Client: How does a nanobody grip a site where greasy methionine, proline and tryptophan side chains lie among charged groups and polar loops? My target is a bacterial Activator of Hsp90 ATPase homologue 1/2-like C-terminal domain-containing protein.

Target sequence: MDISKTYDLPFAASVVFAAWVSPRSVISPATRIEVDPRPGGKMRVFVDHPGGTDSTNGNFLEFVTNERLRYTWEWNNDGEETEITVDFGKTDIGTRIILTHIGFQKDTSRDMHDAGWDSYVAGLTELLQSSED

Starting nanobody: EVQLVESGGGLVQPGGSLRLSCAASGSLDNNGVMAWYRQAPGKGRELVAGILNGGRTIYADSVKGRFTISRDNAKNTLYLQMNSLRPEDTAVYYCAFAWGWFVSDSGFVYWGQGTLVTVSS

Consultant: It has to cover nonpolar surface while leaving polar groups with partners or water. Initially, its CDR3 loop reaches target Pro29, His49, Trp75 and Lys106, while CDR2 and the framework meet the helix bearing target Met112. Numbering is sequential along each chain, with no antibody scheme. All structures and binding effects here are computed, not measured.

Client: Up, down or flat: what does Val103→Leu in the binder do to predicted binding?

Consultant: Flat. In CDR3, valine rests against target Met112, whereas leucine only grazes Trp75, Ser109, Met112 and His113. The extra carbon seems to find no firm purchase, and the starting sequence remains the working design.

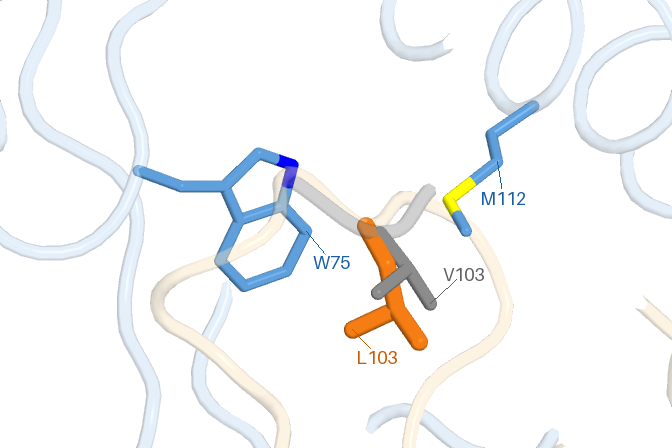
Val103→Leu near target Trp75 and Met112, with the old side chain gray, the new one orange and target residues blue. These views use one predicted model apiece and draw its polar contacts as dashes; the discussion ignores those that don't recur across predictions.

Client: Is the Val103→Met mutant predicted to bind less well than the working design?

Consultant: No, about as well. Methionine trades valine's contact with target Met112 for one with Trp75, apparently an even exchange of nonpolar partners in this setting. Valine stays.

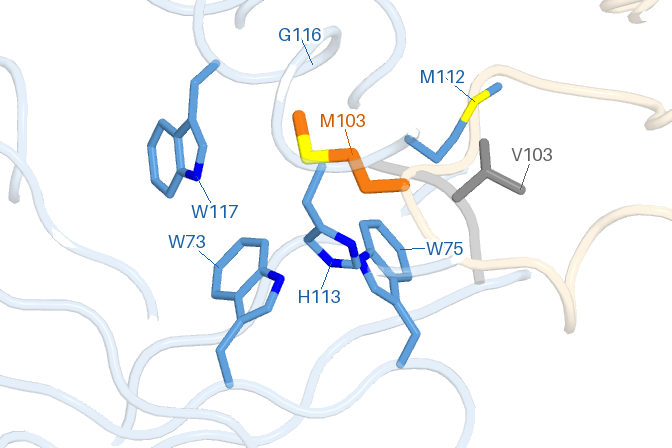
Val103→Met with target Trp73, Trp75, Met112 and His113.

Client: What consequence does Phe102→Tyr have?

Consultant: Predicted binding becomes stronger. This CDR3 residue keeps its packing and backbone hydrogen bond with target Trp75, and adds contacts with Pro29 and Val47 and a backbone hydrogen bond to His113. The hydroxyl may help by changing how the ring settles among nonpolar neighbours. Tyr102 joins the working design.

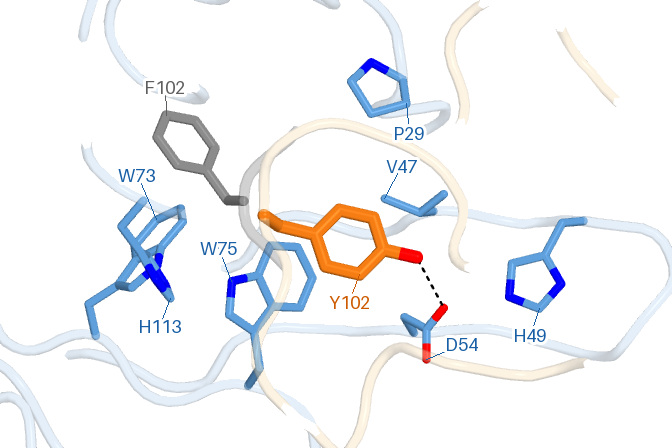
Phe102→Tyr among target Pro29, Val47, Trp75 and His113.

Client: Does Asn31→Val with Val109→Ala send binding up, down or nowhere?

Consultant: Down, in the prediction. In CDR1, position 31 loses its faint contact with target Ser28. In CDR3, alanine only brushes target His49, which valine lies against, and binder Ser106 loses its packing with target Asp78. Reduced coverage of the histidine could matter, but the mutations cannot be judged separately. Neither is kept.

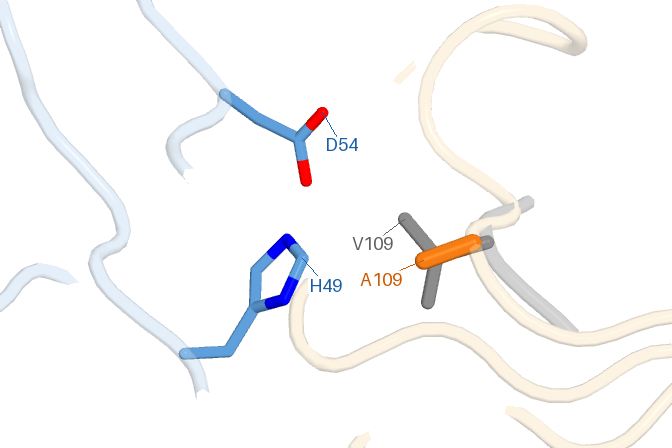
Val109→Ala beside target His49 and Asp54.

Client: Should I expect Ser104→Phe to bind less well than the working design?

Consultant: Yes, the prediction is weaker. The CDR3 serine hydrogen-bonds to target Asp78, which phenylalanine's side chain cannot do. The ring meets target Met112 instead, while binder Leu47 loses that methionine and binder Ser106 loses its hydrogen bonds to target Asn76. The new greasy contact seems poor compensation, so serine stays.

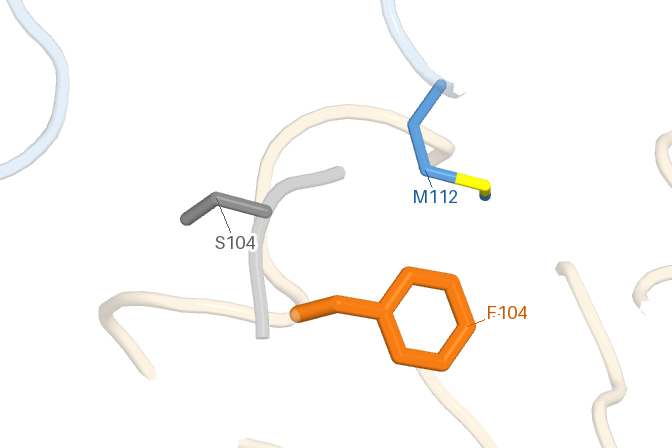
Ser104→Phe near target Met112, with the old binder laid onto the new pose.

Client: What follows from Gly107→Thr?

Consultant: Stronger modelled binding. Glycine in CDR3 hardly reaches target Asp54 and Asn76, while threonine sits against Asp54 and Trp75. Binder Tyr102, Ser104 and Val109 gain contacts with target Val45, Trp75 and Gly51 respectively, although binder Arg56 loses its salt bridge to target Asp118. A methyl and a hydroxyl plausibly suit a gap between an aromatic ring and an acid. Thr107 is carried forward.

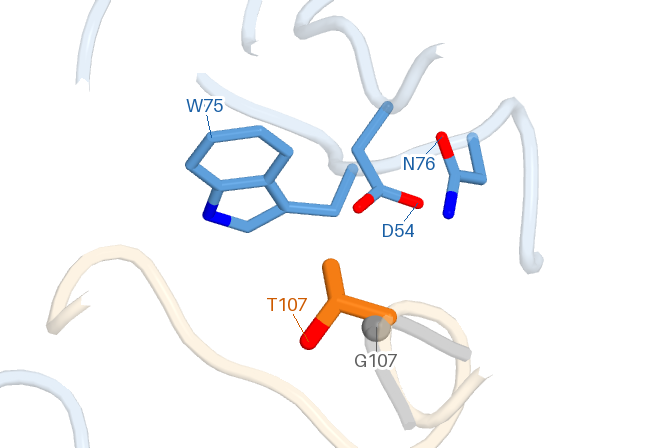
Gly107→Thr with target Asp54, Trp75 and Asn76.

Client: Up, down or flat for Asp105→Tyr?

Consultant: Predicted binding goes sharply down. The CDR3 aspartate forms a salt bridge with target Lys106, and tyrosine replaces its charge with a bulky neutral ring. The mutant cannot be placed reliably on the target, so blaming the lost charge is an inference. Aspartate stays.

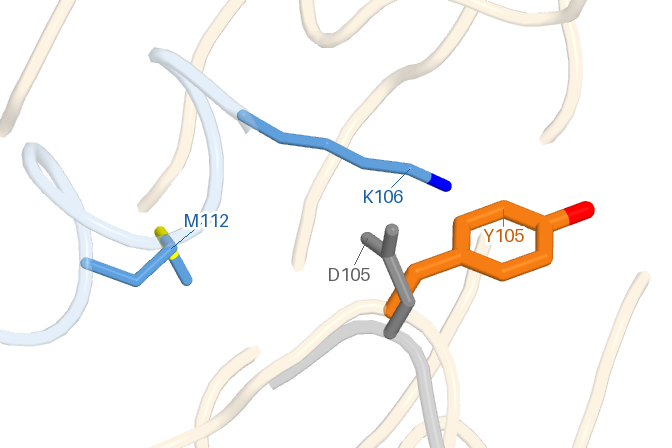
Asp105→Tyr with target Lys106 and Met112.

Client: Is Leu52→Ile with Tyr110→Lys expected to bind less well than the working design?

Consultant: Yes, far less well. In CDR2, position 52 moves its contact from target Met112 to Ala115. In CDR3, Tyr110 lies against target Gly51 and hydrogen-bonds to its backbone, whereas lysine finds no lasting partner. The neighbouring contacts with target Val45, Trp75 and Gly51 that arrive with Thr107 also disappear. Either mutation could contribute, and both are dropped.

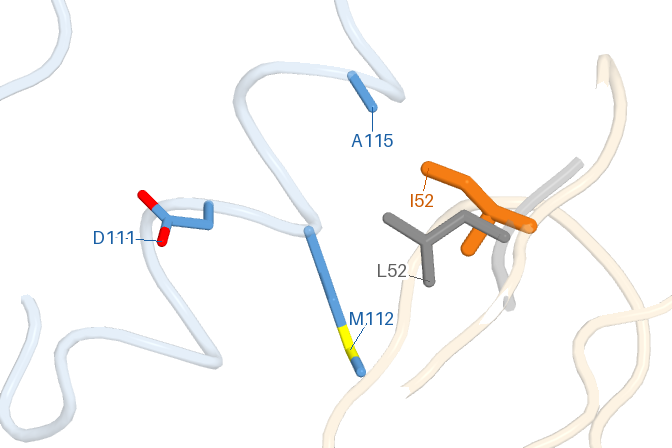
Leu52→Ile beside target Asp111, Met112 and Ala115.

Client: What does Gly100→Phe do to binding?

Consultant: It becomes much weaker in the prediction. Glycine in CDR3 only skims target Pro29, while phenylalanine reaches Pro29, Val47, Asp54 and Trp75, and binder Tyr102 gains target Gly116. However, binder Trp101 loses target Ser28, Pro29 and Tyr120. The added ring appears to displace a useful neighbour, or the loop may need glycine's flexibility. Glycine stays.

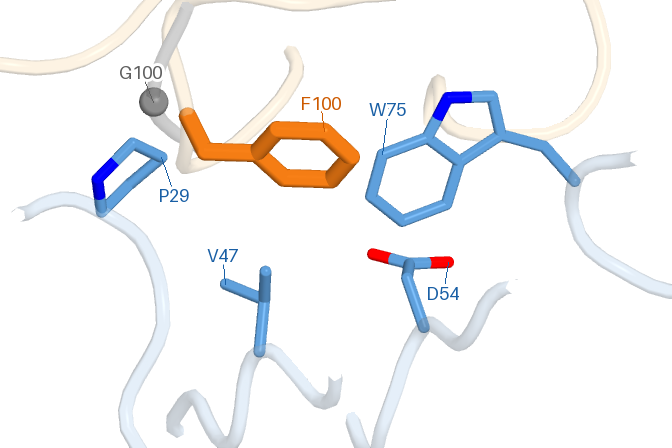
Gly100→Phe among target Pro29, Val47, Asp54 and Trp75.

Client: Which way, if any, does Tyr110→Gln move predicted binding?

Consultant: Far down. Glutamine keeps neither the packing nor the hydrogen bond at target Gly51, and the nanobody shifts position. Binder Phe108 picks up target His49 and Gly51, but binder Trp99 loses its hydrogen bond to His49 and binder Leu47 leaves target Met112. Tyrosine may help orient the loop, and it is retained.

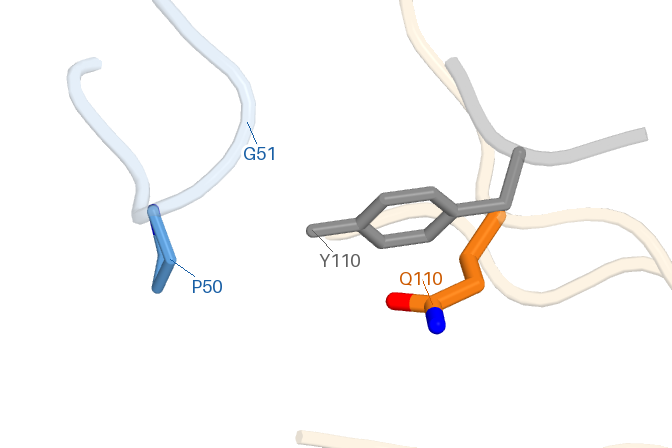
Tyr110→Gln next to target Pro50 and Gly51.

Client: Does the Thr107→Leu mutant bind less well than the working design?

Consultant: Yes, it is predicted to bind far less well. Threonine fits against target Asp54 and Trp75, but leucine yields no trustworthy arrangement from which to read contacts. A larger, wholly nonpolar side chain may be unwelcome beside the acid. Threonine stays.

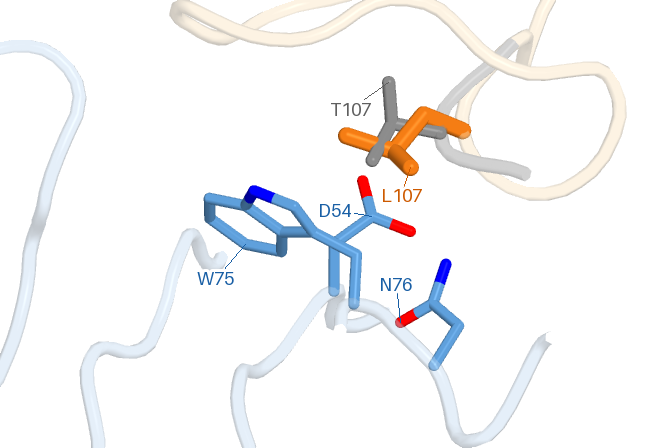
Thr107→Leu with target Asp54, Trp75 and Asn76.

Client: What is the consequence of Asp105→Thr?

Consultant: Much weaker computed binding. The salt bridge to target Lys106 gives way to glancing contacts with Lys106 and Thr108. Other contacts rearrange, and even a restored bridge between binder Arg56 and target Asp118 does not compensate. Since small and large neutral replacements both fare badly, the charge probably matters. Aspartate is kept.

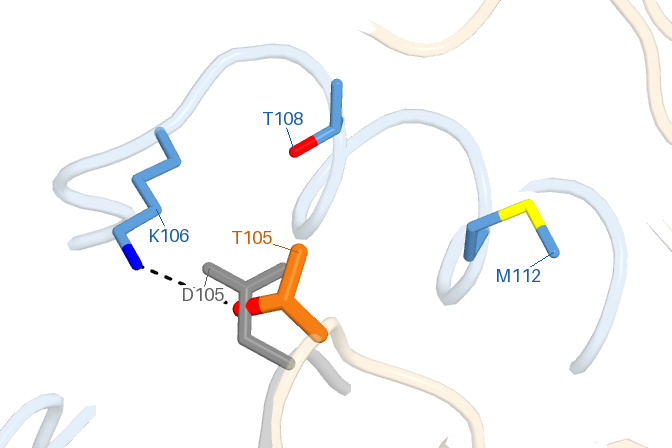
Asp105→Thr near target Lys106, Thr108 and Met112.

Client: And Trp99→Tyr with Trp101→Phe: up, down or flat?

Consultant: Up, as modelled. Tyr99 keeps tryptophan's contacts with target His49 and Pro50, and Phe101 keeps those with Ser28, Pro29, Gly116, Ser119 and Tyr120. The hydrogen bonds to His49 and the Ser28 backbone go, while binder Tyr102 gains contact with target Val47. Smaller rings may let CDR3 settle more comfortably, though neither mutation can take the credit alone. Both enter the working design.

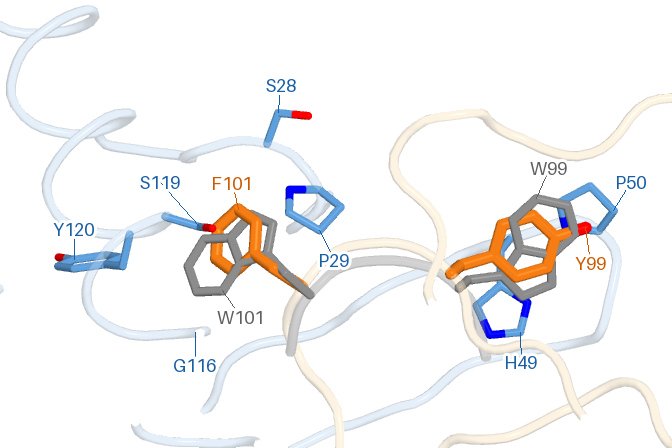
Trp99→Tyr and Trp101→Phe with target Ser28, Pro29, His49, Pro50 and Tyr120.

Client: Is Leu28→Ile with Val103→Met predicted to bind less well than that design?

Consultant: Yes, by a wide margin. Binder position 28, in CDR1, has no stable target contact either way, and position 103 still meets target Met112. Binder Ser104 gains a hydrogen bond to target Asp78, but binder Tyr102 loses target Ala30 and Val45, and binder Phe108 loses Met112. That suggests disturbed packing nearby, and neither mutation is kept.

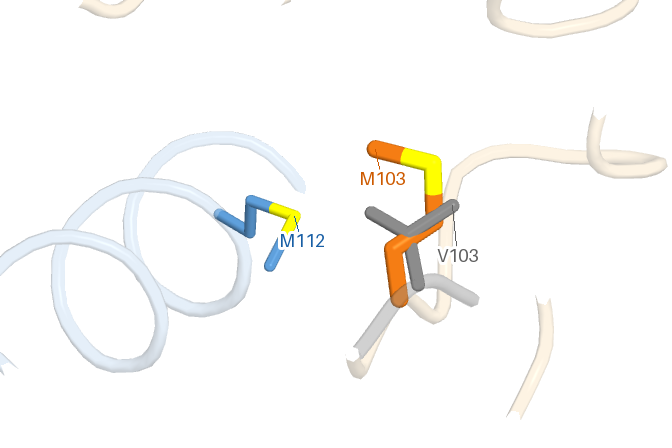
Val103→Met beside target Met112.

Client: What happens with Val103→Met and Ser106→Thr together?

Consultant: Predicted binding becomes much weaker. Methionine still touches target Met112. Threonine, also in CDR3, keeps serine's hydrogen bonds to target Asn76 but lacks those to Asp78 and the Trp75 backbone. Binder Ser104 bonds to Asp78, while binder Phe108 and Val109 lose target Met112 and Gly51 respectively. Both polar and nonpolar fit seem to suffer, and the pair is dropped.

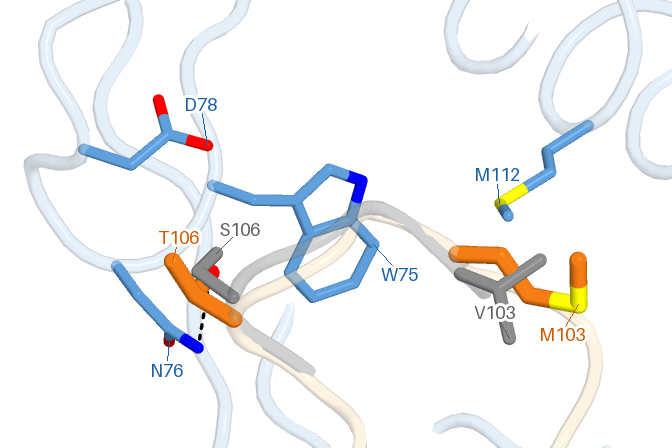
Val103→Met and Ser106→Thr with target Trp75, Asn76, Asp78 and Met112.

Client: Up, down or flat for Thr57→Ala with Val103→Met?

Consultant: Steeply down, by prediction. Position 57, in CDR2, has no persistent target contact before or after. Met103 keeps target Met112 and adds a backbone hydrogen bond to His113, and binder Ser104 again bonds to target Asp78. Yet binder Leu52, Phe101 and Tyr102 lose target Ala115, Tyr120 and Ala30 respectively, which may outweigh those gains. The working design stands.

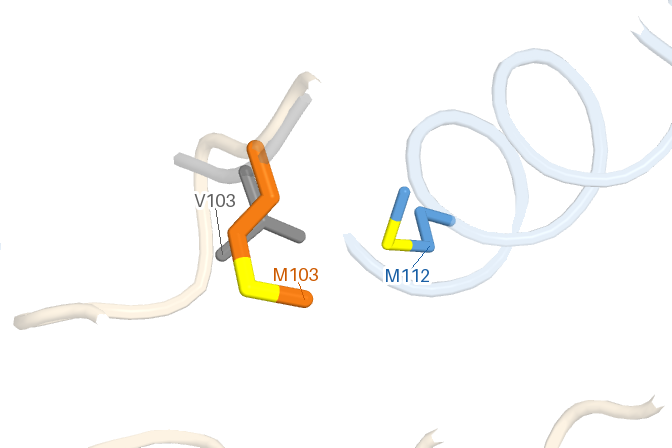
Val103→Met and target Met112.

Client: Does Val103→Met alone bind less well than the present working design?

Consultant: Yes, far less well in the prediction. It gives up valine's packing against target Met112, with the same hydrogen bonds gained and neighbouring contacts lost as in the preceding mutant. Methionine could therefore account for those paired results without its partners. Since it is neutral in the starting sequence, the remodelled loop seems less able to accommodate it. Valine stays.

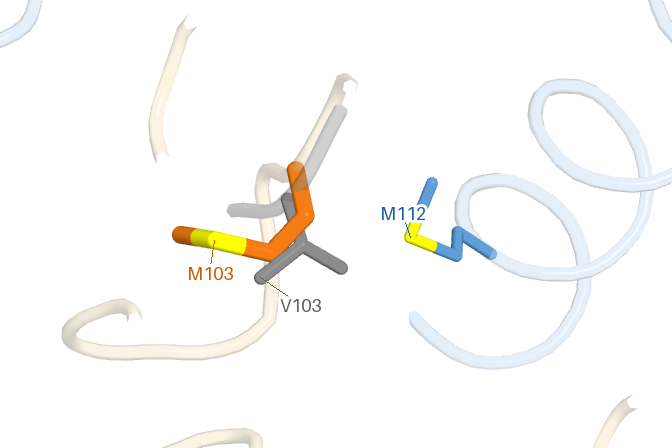
The single mutation Val103→Met near target Met112.

Client: What consequence does Ser106→Thr have by itself?

Consultant: Modelled binding becomes weaker. Threonine retains hydrogen bonds to target Asn76 and Asp78, but loses the bond to the Trp75 backbone and the close packing with Asn76. Its extra methyl probably hinders a snug fit against this polar loop. Serine stays.

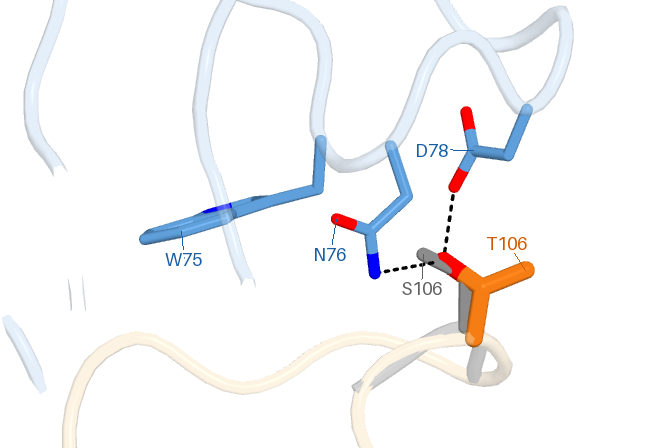
Ser106→Thr with target Trp75, Asn76 and Asp78.

Client: Which design comes out best overall?

Consultant: The one carrying Trp99→Tyr, Trp101→Phe, Phe102→Tyr and Gly107→Thr. It is predicted to bind far better than the start, with a confidently modelled interface.

Final sequence: EVQLVESGGGLVQPGGSLRLSCAASGSLDNNGVMAWYRQAPGKGRELVAGILNGGRTIYADSVKGRFTISRDNAKNTLYLQMNSLRPEDTAVYYCAFAYGFYVSDSTFVYWGQGTLVTVSS

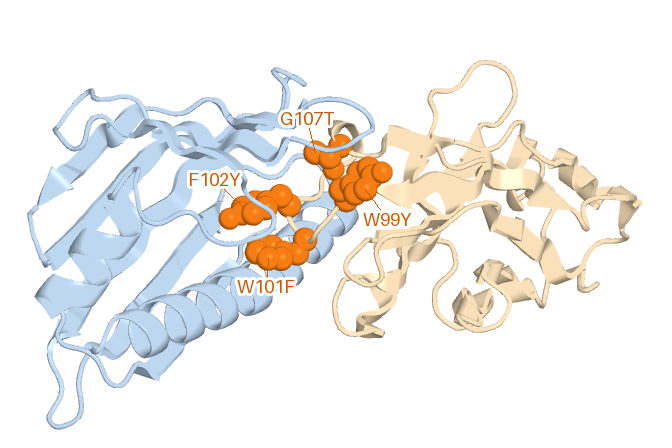
The final complex, with the target pale blue, the binder pale orange and side chains that differ from the start as orange spheres.

Client: What does this target want from a binder?

Consultant: The predictions favor a CDR3 with closely fitted aromatic rings: Tyr99 against target His49 and Pro50, paired with Phe101 between target Pro29 and Tyr120, and Tyr102 among target Val45, Val47, Trp73 and Trp75. They also favor compact polar residues: Ser104, an acidic Asp105 for target Lys106, Ser106 for target Asn76 and Asp78, and Thr107 between target Asp54 and Trp75. Nonpolar binder residues Leu47, Leu52, Ile58, Val103 and Phe108 surround target Met112. Binder Tyr110 looks worth keeping, although its contact with target Gly51 is not among the final design's steady ones.

In the binder, the predictions argue against removing the charge at 105, adding bulk at 100, 104 or 106, and using leucine at 107 or, in the remodelled loop, methionine at 103. A larger side chain is favored only where its neighbours can keep their own fit.